Designing a nanobody against a bacterial transglycosylase

The target, a bacterial transglycosylase or possibly one domain of it: MQIFGMRKKGKPIIKCDKCNRIINKEKPKWKKVGDIEYYYLKCPRCKAVYTISATDTALRQDIKRFEEMTAKAQGRKPTEKEIQEAQELLQANVARNREIKAQYPLEIKP

The starting nanobody, numbered sequentially rather than by an antibody scheme: QVQLQESGGGLVQAGGSLRLSCAASGNILSVQNIGWYRQAPGKEREFVAAIYLSGSTNYADSVKGRFTISRDNAKNTVYLQMNSLKPEDTAVYYCASYLVGYWGQGTQVTVSS

Predicted complex (target, then binder):
Amino acid sequence: MQIFGMRKKGKPIIKCDKCNRIINKEKPKWKKVGDIEYYYLKCPRCKAVYTISATDTALRQDIKRFEEMTAKAQGRKPTEKEIQEAQELLQANVARNREIKAQYPLEIKP
Amino acid sequence: QVQLQESGGGLVQAGGSLRLSCAASGNILSVQNIGWYRQAPGKEREFVAAIYLSGSTNYADSVKGRFTISRDNAKNTVYLQMNSLKPEDTAVYYCASYLVGYWGQGTQVTVSS
Repeated sequence: MQIFGMRKKGKPIIKCDKCNRIINKEKPKWKKVGDIEYYYLKCPRCKAVYTISATDTALRQDIKRFEEMTAKAQGRKPTEKEIQEAQELLQANVARNREIKAQYPLEIKP
Repeated sequence: QVQLQESGGGLVQAGGSLRLSCAASGNILSVQNIGWYRQAPGKEREFVAAIYLSGSTNYADSVKGRFTISRDNAKNTVYLQMNSLKPEDTAVYYCASYLVGYWGQGTQVTVSS
């Protein structure tokens, strides 16, 4: 489910996968269900829902930890260990977001 | 792997403005932390500004008050609004996820006096 579309001469274009409407002017919506925070887009034409991110508390803490690692390294050359740890954490965060999306898909009434 | 593509560079007179864009492919979490870096001829690449998925920002002292970084998570794009440009801002500007080593190819900004 991809809503981030092709580039055309330096301008990003976002299309609804279902109806192909250009939805560049749509702003993300937010919803919390239990411990999971969702950011999503909704197509104004066909009402399809596209989840940008789904995060639980543990993932939000790990996202913050990654931010702190990056801020610490700004303005200097990071060590090989710092790079490796950051890459592993980023990959884990991406994988966890995918797991949460799969286990807890966002349901929005039409 | 994330692909980063800069755009919006060009030639501008001192005192002018430019807006750079950094479009990222892939999952939004793959681009949690995006920064702008610049390299003038004969100089080392230097930090300009960073924005995080949280919305937090950080700026080099030399650009504070003149440059603004922002992001649009729906478009997976980070912007650098550059105002009150000076000749010393002339450089190739790169967007990057610095700590993990993802870099764009760069866009030239030239500020004439």

All structures and binding outcomes here are computed predictions, not measurements.

Q: What does p.Val100Pro do in the binder's CDR3 loop?

A: It is predicted to impair binding. Valine rests against the target's Phe66, Ala86, Gln87 and Leu90, and its backbone hydrogen-bonds to Gln87. Proline trades all this for contact with target Ile83. Its rigid ring and missing backbone NH may explain the loss. The starting design remains the parent, the best design so far.

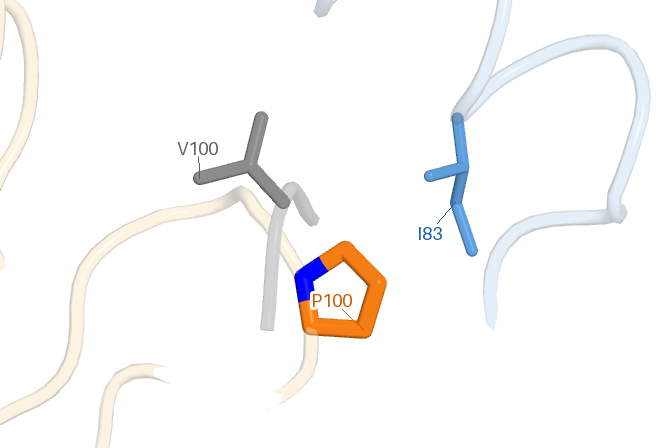
Mutation p.Val100Pro near target Ile83, with the old binder overlaid on the new pose, the old side chain gray, the new one orange and target residues blue. Throughout, dashed lines are the polar contacts of just the one model drawn; the discussion ignores those that don't recur across predictions.

Q: How do p.Ile28Pro, p.Gln32Tyr and p.Ile34Met fare together in CDR1?

A: They are predicted to impair binding severely, with no reliable complex modelled. In the parent, Ile28 touches target Ile52, while Gln32 lies against target Ile63, Phe66 and Leu90 and hydrogen-bonds to Asn93. Ile34 makes no lasting contact. No single mutation can be blamed.

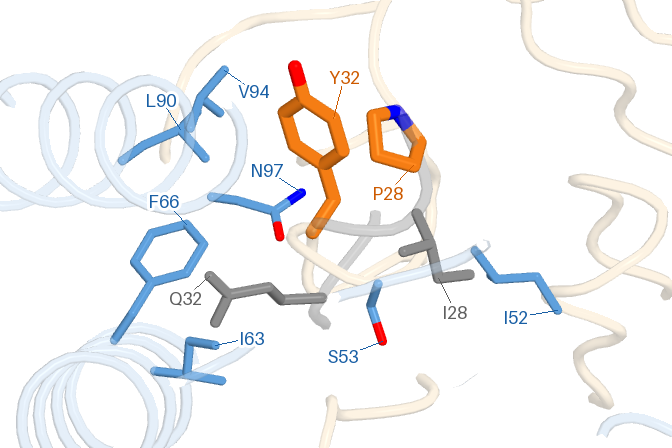
Mutations p.Gln32Tyr and p.Ile28Pro with target Ile52, Ile63, Phe66 and Leu90.

Q: What about p.Asn27Tyr and p.Leu29Phe in CDR1, with p.Tyr98Phe in CDR3?

A: This mutant is predicted to impair binding greatly, and its placement is uncertain. The parent's Asn27 touches target Val94, and its Leu29 meets target Ile63 and Asn97. Its Tyr98 contacts target Pro78 and hydrogen-bonds to the Arg76 backbone. Added bulk in CDR1 or the lost hydroxyl could be responsible.

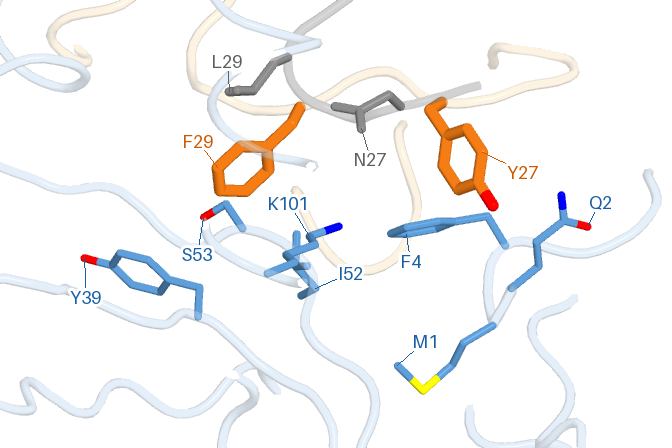
Mutations p.Leu29Phe and p.Asn27Tyr overlaid on the parent's pose, near target Phe4, Ile52 and Ser53.

Q: And p.Leu29Phe alone?

A: Predicted binding is essentially unchanged, so the parent stays. The ring keeps target Ile63 and Asn97 and reaches Ser53 and Val94. In the framework, binder Lys75 gains a hydrogen bond to the target's Asn24 backbone, while binder Ala74 loses target Pro28. Phenylalanine evidently fits, so the previous loss probably involves the other mutations.

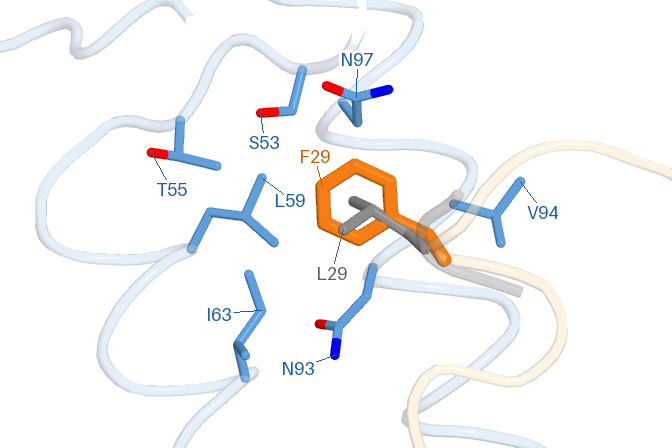
Mutation p.Leu29Phe among target Ser53, Ile63, Val94 and Asn97.

Q: What follows from p.Tyr98Thr in CDR3?

A: It is predicted to impair binding sharply, leaving no dependable pose. Threonine keeps a hydroxyl but is probably too short to reach the target loop holding Arg76 and Pro78 as tyrosine does.

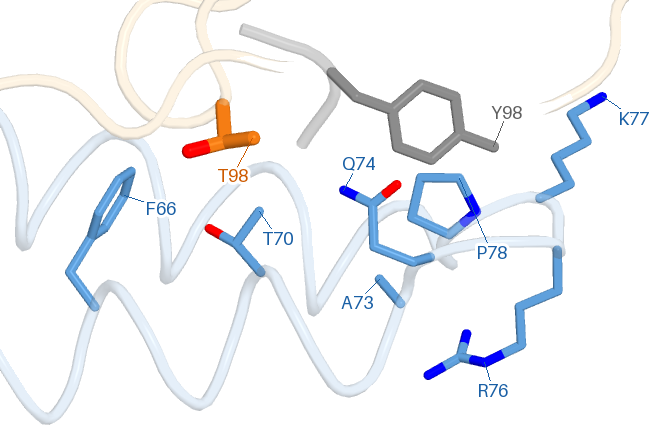
Mutation p.Tyr98Thr overlaid on the parent's pose, near target Arg76 and Pro78.

Q: How does p.Ser54Glu in CDR2 compare with the parent?

A: The mutation is predicted to impair binding heavily, and the model cannot place the binder with confidence. Ser54 hydrogen-bonds to target Glu67. Glutamate would remove that donor and put a negative charge beside another, a likely source of repulsion.

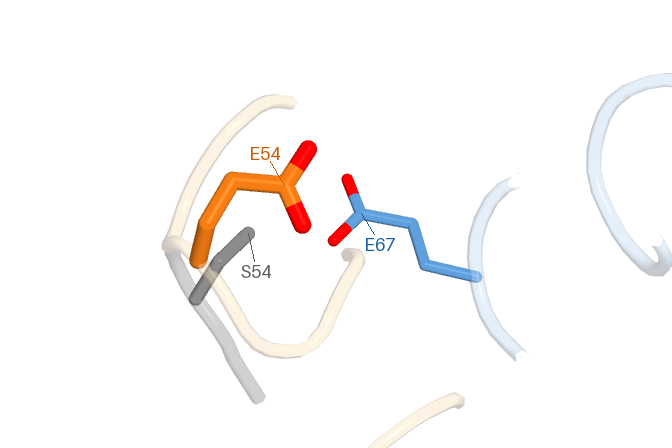
Mutation p.Ser54Glu overlaid on the parent's pose, beside target Glu67.

Q: What is the effect of p.Ile28Trp in CDR1?

A: Tryptophan is predicted to impair binding severely, with no trustworthy complex. The parent's isoleucine sits against Ile52 on a target strand. Both side chains are hydrophobic, so the size and shape of the indole are the likelier problem.

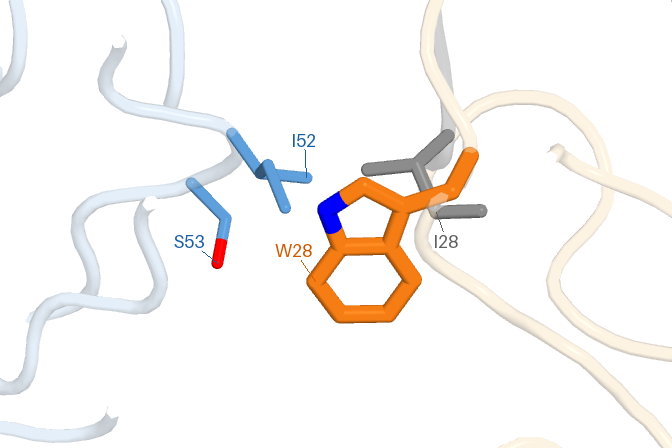
Mutation p.Ile28Trp near target Ile52 and Ser53.

Q: What happens with p.Leu29Tyr, p.Ser30Lys and p.Tyr98Leu?

A: Together they are predicted to impair binding greatly, and the pose is unresolved. The parent's Ser30 only grazes target Leu90 and Val94. Tyrosine brings a hydroxyl toward target Ile63, and leucine removes the binder's ring beside target Pro78, but their effects cannot be separated.

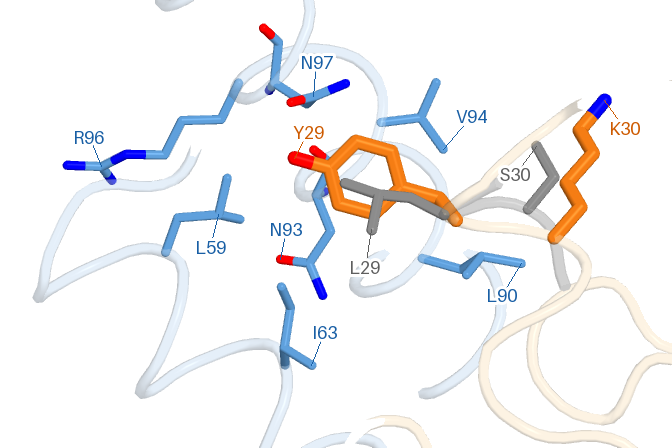
Mutations p.Leu29Tyr and p.Ser30Lys overlaid on the parent's pose, near target Ile63, Leu90 and Val94.

Q: What happens with p.Ile28Pro, p.Leu29Phe and p.Ser30Asp?

A: Together they are predicted to improve binding, and this mutant becomes the parent. Binder Pro28 keeps target Ile52 and adds Phe4. Binder Phe29 extends beyond target Ile63 and Asn97 to Ser53, Thr55, Leu59, Asn93 and Val94, while binder Asp30 only brushes target Leu90, Val94 and Arg98.

Binder Asn27 also gains a hydrogen bond to the target's Ile52 backbone, although binder Gln32 loses target Ile63 and binder Lys75 loses target Asn24. Since phenylalanine alone makes little difference, the gain probably needs at least one of its companions. Proline may hold the loop in a shape that seats the ring better.

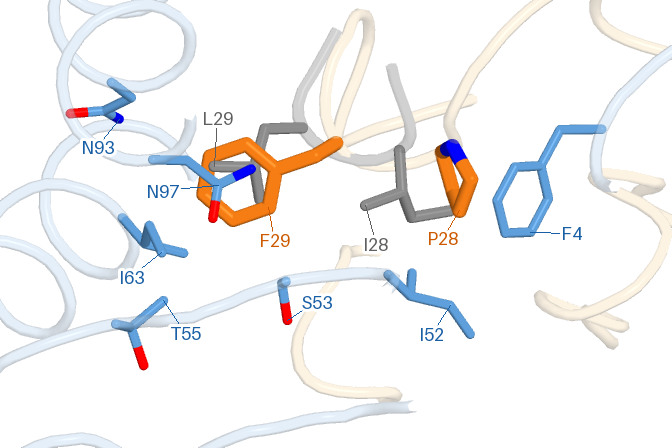
Mutations p.Leu29Phe and p.Ile28Pro with target Phe4, Ile52, Ile63 and Asn97.

Q: Against this parent, how do p.Phe29Arg, p.Asp30Leu and p.Tyr98Trp fare?

A: They are predicted to impair binding sharply, with no reliable placement. Arginine would bring a charge toward target Leu59, Ile63 and Val94, and tryptophan changes the ring facing target Pro78. Either could be costly, and the loss of the lightly engaged binder Asp30 cannot be ruled out.

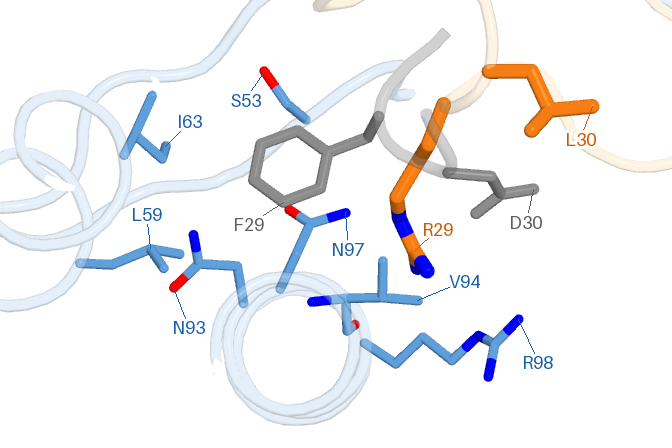
Mutations p.Phe29Arg and p.Asp30Leu overlaid on the parent's pose, near target Ile63, Val94 and Arg98.

Q: What about p.Phe29Leu, p.Asn58Tyr and p.Val100Leu, one in each CDR?

A: The set is predicted to impair binding heavily, leaving the complex uncertain. In the parent, Asn58 skims target Gln74, and Val100 touches target Gln87 and Leu90. Leucine serves at binder position 29 in the starting design, so the cause may be its new surroundings or the other mutations. The contacts do not settle it.

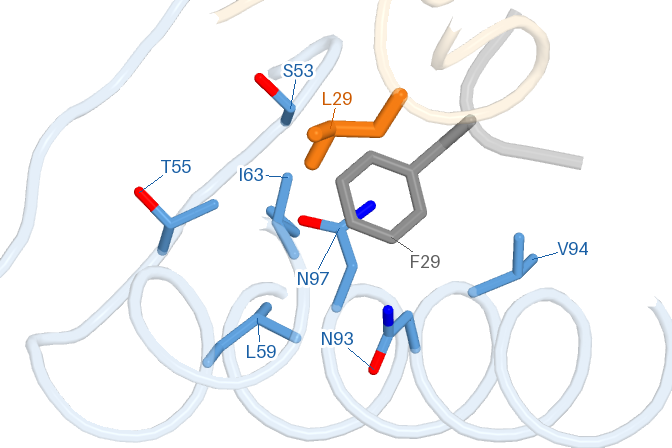
Mutation p.Phe29Leu among target Leu59, Ile63, Val94 and Asn97.

Q: How do p.Phe29Glu, p.Tyr52Arg and p.Tyr98Asn compare?

A: This mutant is predicted to impair binding severely and has no dependable pose. It replaces aromatic rings with charged or polar groups in every CDR. These include binder Tyr52, which lies along target Glu67, Thr70 and Ala71 and hydrogen-bonds to Gln74. Any attraction between arginine and Glu67 apparently cannot offset the combined losses.

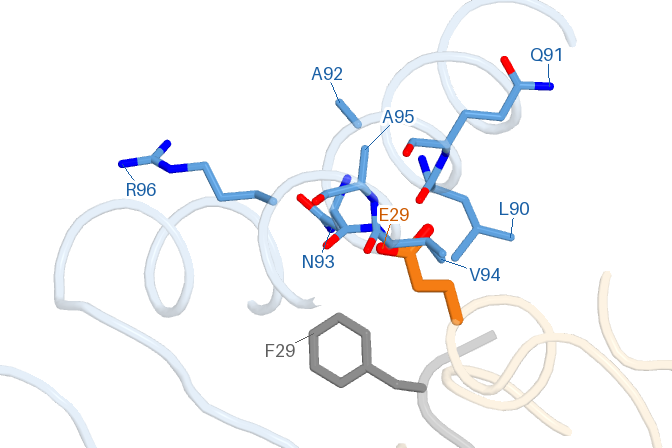
Mutation p.Phe29Glu overlaid on the parent's pose, near target Leu90, Asn93 and Val94.

Q: What does p.Tyr52Val do alone in CDR2?

A: It is predicted to impair binding greatly, with no convincing complex. Valine probably cannot cover the target helix from Glu67 to Ala71, and its side chain cannot hydrogen-bond to target Gln74.

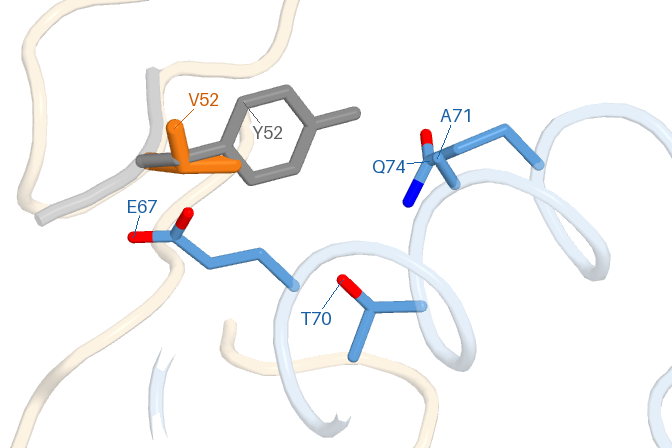
Mutation p.Tyr52Val near target Glu67, Thr70, Ala71 and Gln74.

Q: What comes of p.Asn33Leu, p.Ala50Thr and p.Val100Thr?

A: Predicted binding stays about level, and the parent is kept. Binder Leu33 still touches target Phe66 and Thr70 but lacks asparagine's hydrogen bond to Thr70. Binder Thr50, like alanine, only grazes target Gln74, and binder Thr100 keeps target Leu90 but loses Gln87. Nearby gains and losses may cancel: binder Tyr52, for example, exchanges target Thr70 for Phe66.

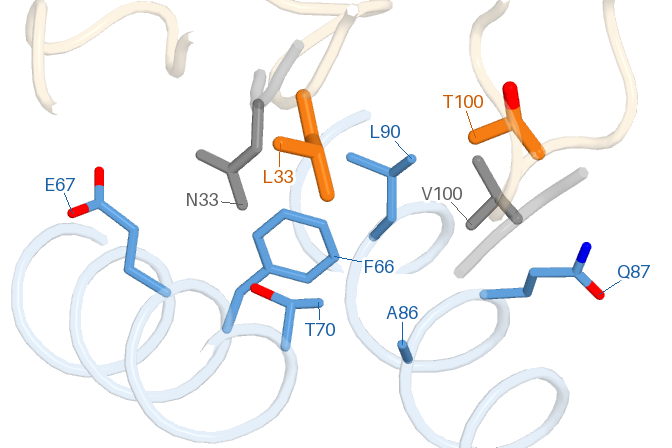
Mutations p.Asn33Leu and p.Val100Thr with target Phe66, Thr70, Gln87 and Leu90.

Q: What about p.Tyr52Trp, p.Leu99Gln and p.Val100Ile?

A: These mutations are predicted to impair binding sharply, and the pose is unreliable. The parent's Leu99 nestles among target Met69, Thr70, Pro78 and Ala86, a largely nonpolar patch that may not suit glutamine. The other mutations add bulk and remove the hydroxyl of binder Tyr52, so the cause remains open.

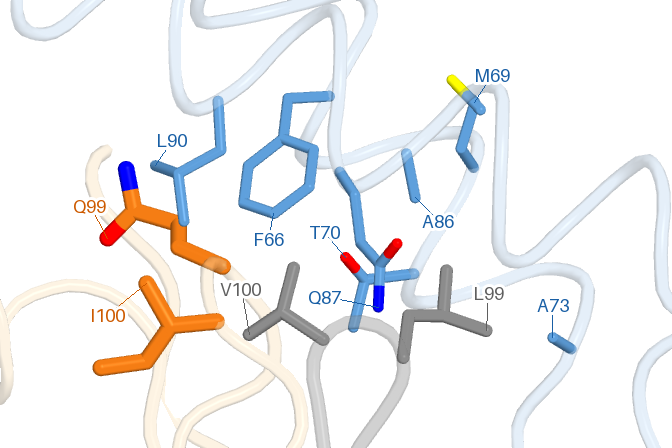
Mutations p.Leu99Gln and p.Val100Ile overlaid on the parent's pose, near target Met69, Ala86 and Leu90.

Q: What is the effect of p.Leu53Trp in CDR2?

A: Tryptophan is predicted to improve binding greatly, and this mutant becomes the parent. Leucine touches only target Ile63, whereas the indole also reaches target Tyr39 and Ile52. It seems to fill a hydrophobic space between helix and strands. Binder Asn73 gains a hydrogen bond to target Tyr39 and binder Asp30 settles against target Val94, while binder Phe29 loses target Thr55.

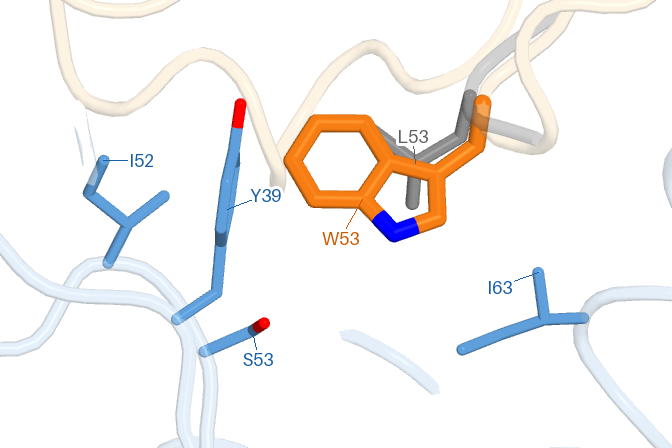
Mutation p.Leu53Trp with target Tyr39, Ile52 and Ile63.

Q: How do p.Gly26Glu, p.Phe29His and p.Gln32Tyr fare in CDR1?

A: They are predicted to impair binding heavily, with no secure placement. The parent's Gly26 just skims target Phe4, and its Gln32 meets target Phe66 and Leu90. Histidine is more polar than phenylalanine, tyrosine may crowd the site, and glutamate restricts the backbone more than glycine. Any of these could contribute.

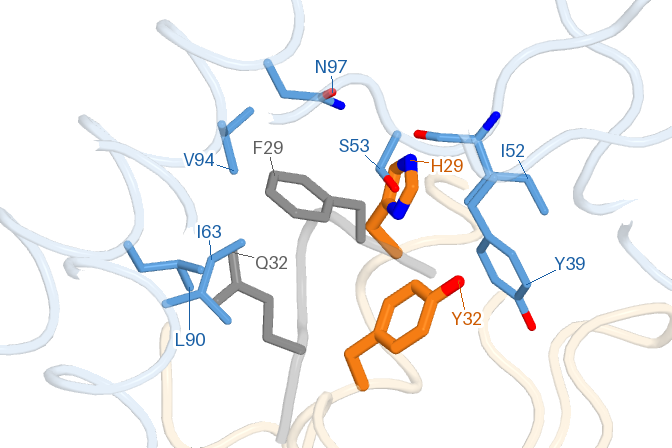
Mutations p.Phe29His and p.Gln32Tyr overlaid on the parent's pose, near target Ile63, Leu90 and Val94.

Q: What follows from p.Phe29Asn, p.Tyr52Val and p.Val100His?

A: The combination is predicted to impair binding severely, again without a reliable complex. The p.Tyr52Val mutation is damaging alone in an earlier parent and might suffice. Polar replacements for binder Phe29, beside target Ile63, and binder Val100, beside target Phe66 and Leu90, may add to the loss.

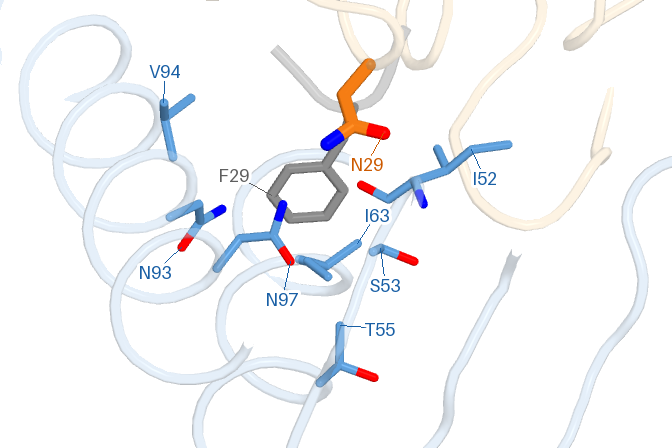
Mutation p.Phe29Asn overlaid on the parent's pose, near target Ile63, Val94 and Asn97.

The best design carries p.Ile28Pro, p.Leu29Phe, p.Ser30Asp and p.Leu53Trp. It has a confidently modelled interface and is predicted to bind far better than the start.

Its sequence: QVQLQESGGGLVQAGGSLRLSCAASGNPFDVQNIGWYRQAPGKEREFVAAIYWSGSTNYADSVKGRFTISRDNAKNTVYLQMNSLKPEDTAVYYCASYLVGYWGQGTQVTVSS

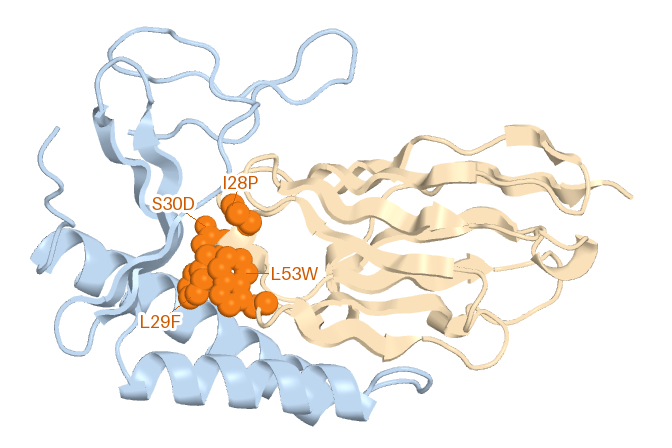
The final complex, with the target pale blue, the binder pale orange and side chains that differ from the start as orange spheres.

Against this target, the predictions favor hydrophobic side chains on either side of its Ile63: binder Trp53 reaching toward target Tyr39 and Ile52, and binder Phe29 toward target Leu59 and Val94. They favor the latter together with binder Pro28 and Asp30.

They also favor keeping binder Tyr52 along the target helix near Thr70, Tyr98 by the target's Arg76 to Pro78 loop, and a small hydrogen-bond donor, Ser54, facing target Glu67. Binder Leu99 and Val100 supply nonpolar contact around target Ala86, though threonine at 100 is tolerated in one combination.

The clearest things to avoid in the binder are tryptophan at 28, valine at 52, glutamate at 54, threonine at 98 and proline at 100. Polar or charged residues at 29 also look unfavorable, but that evidence comes only from mutants with several changes.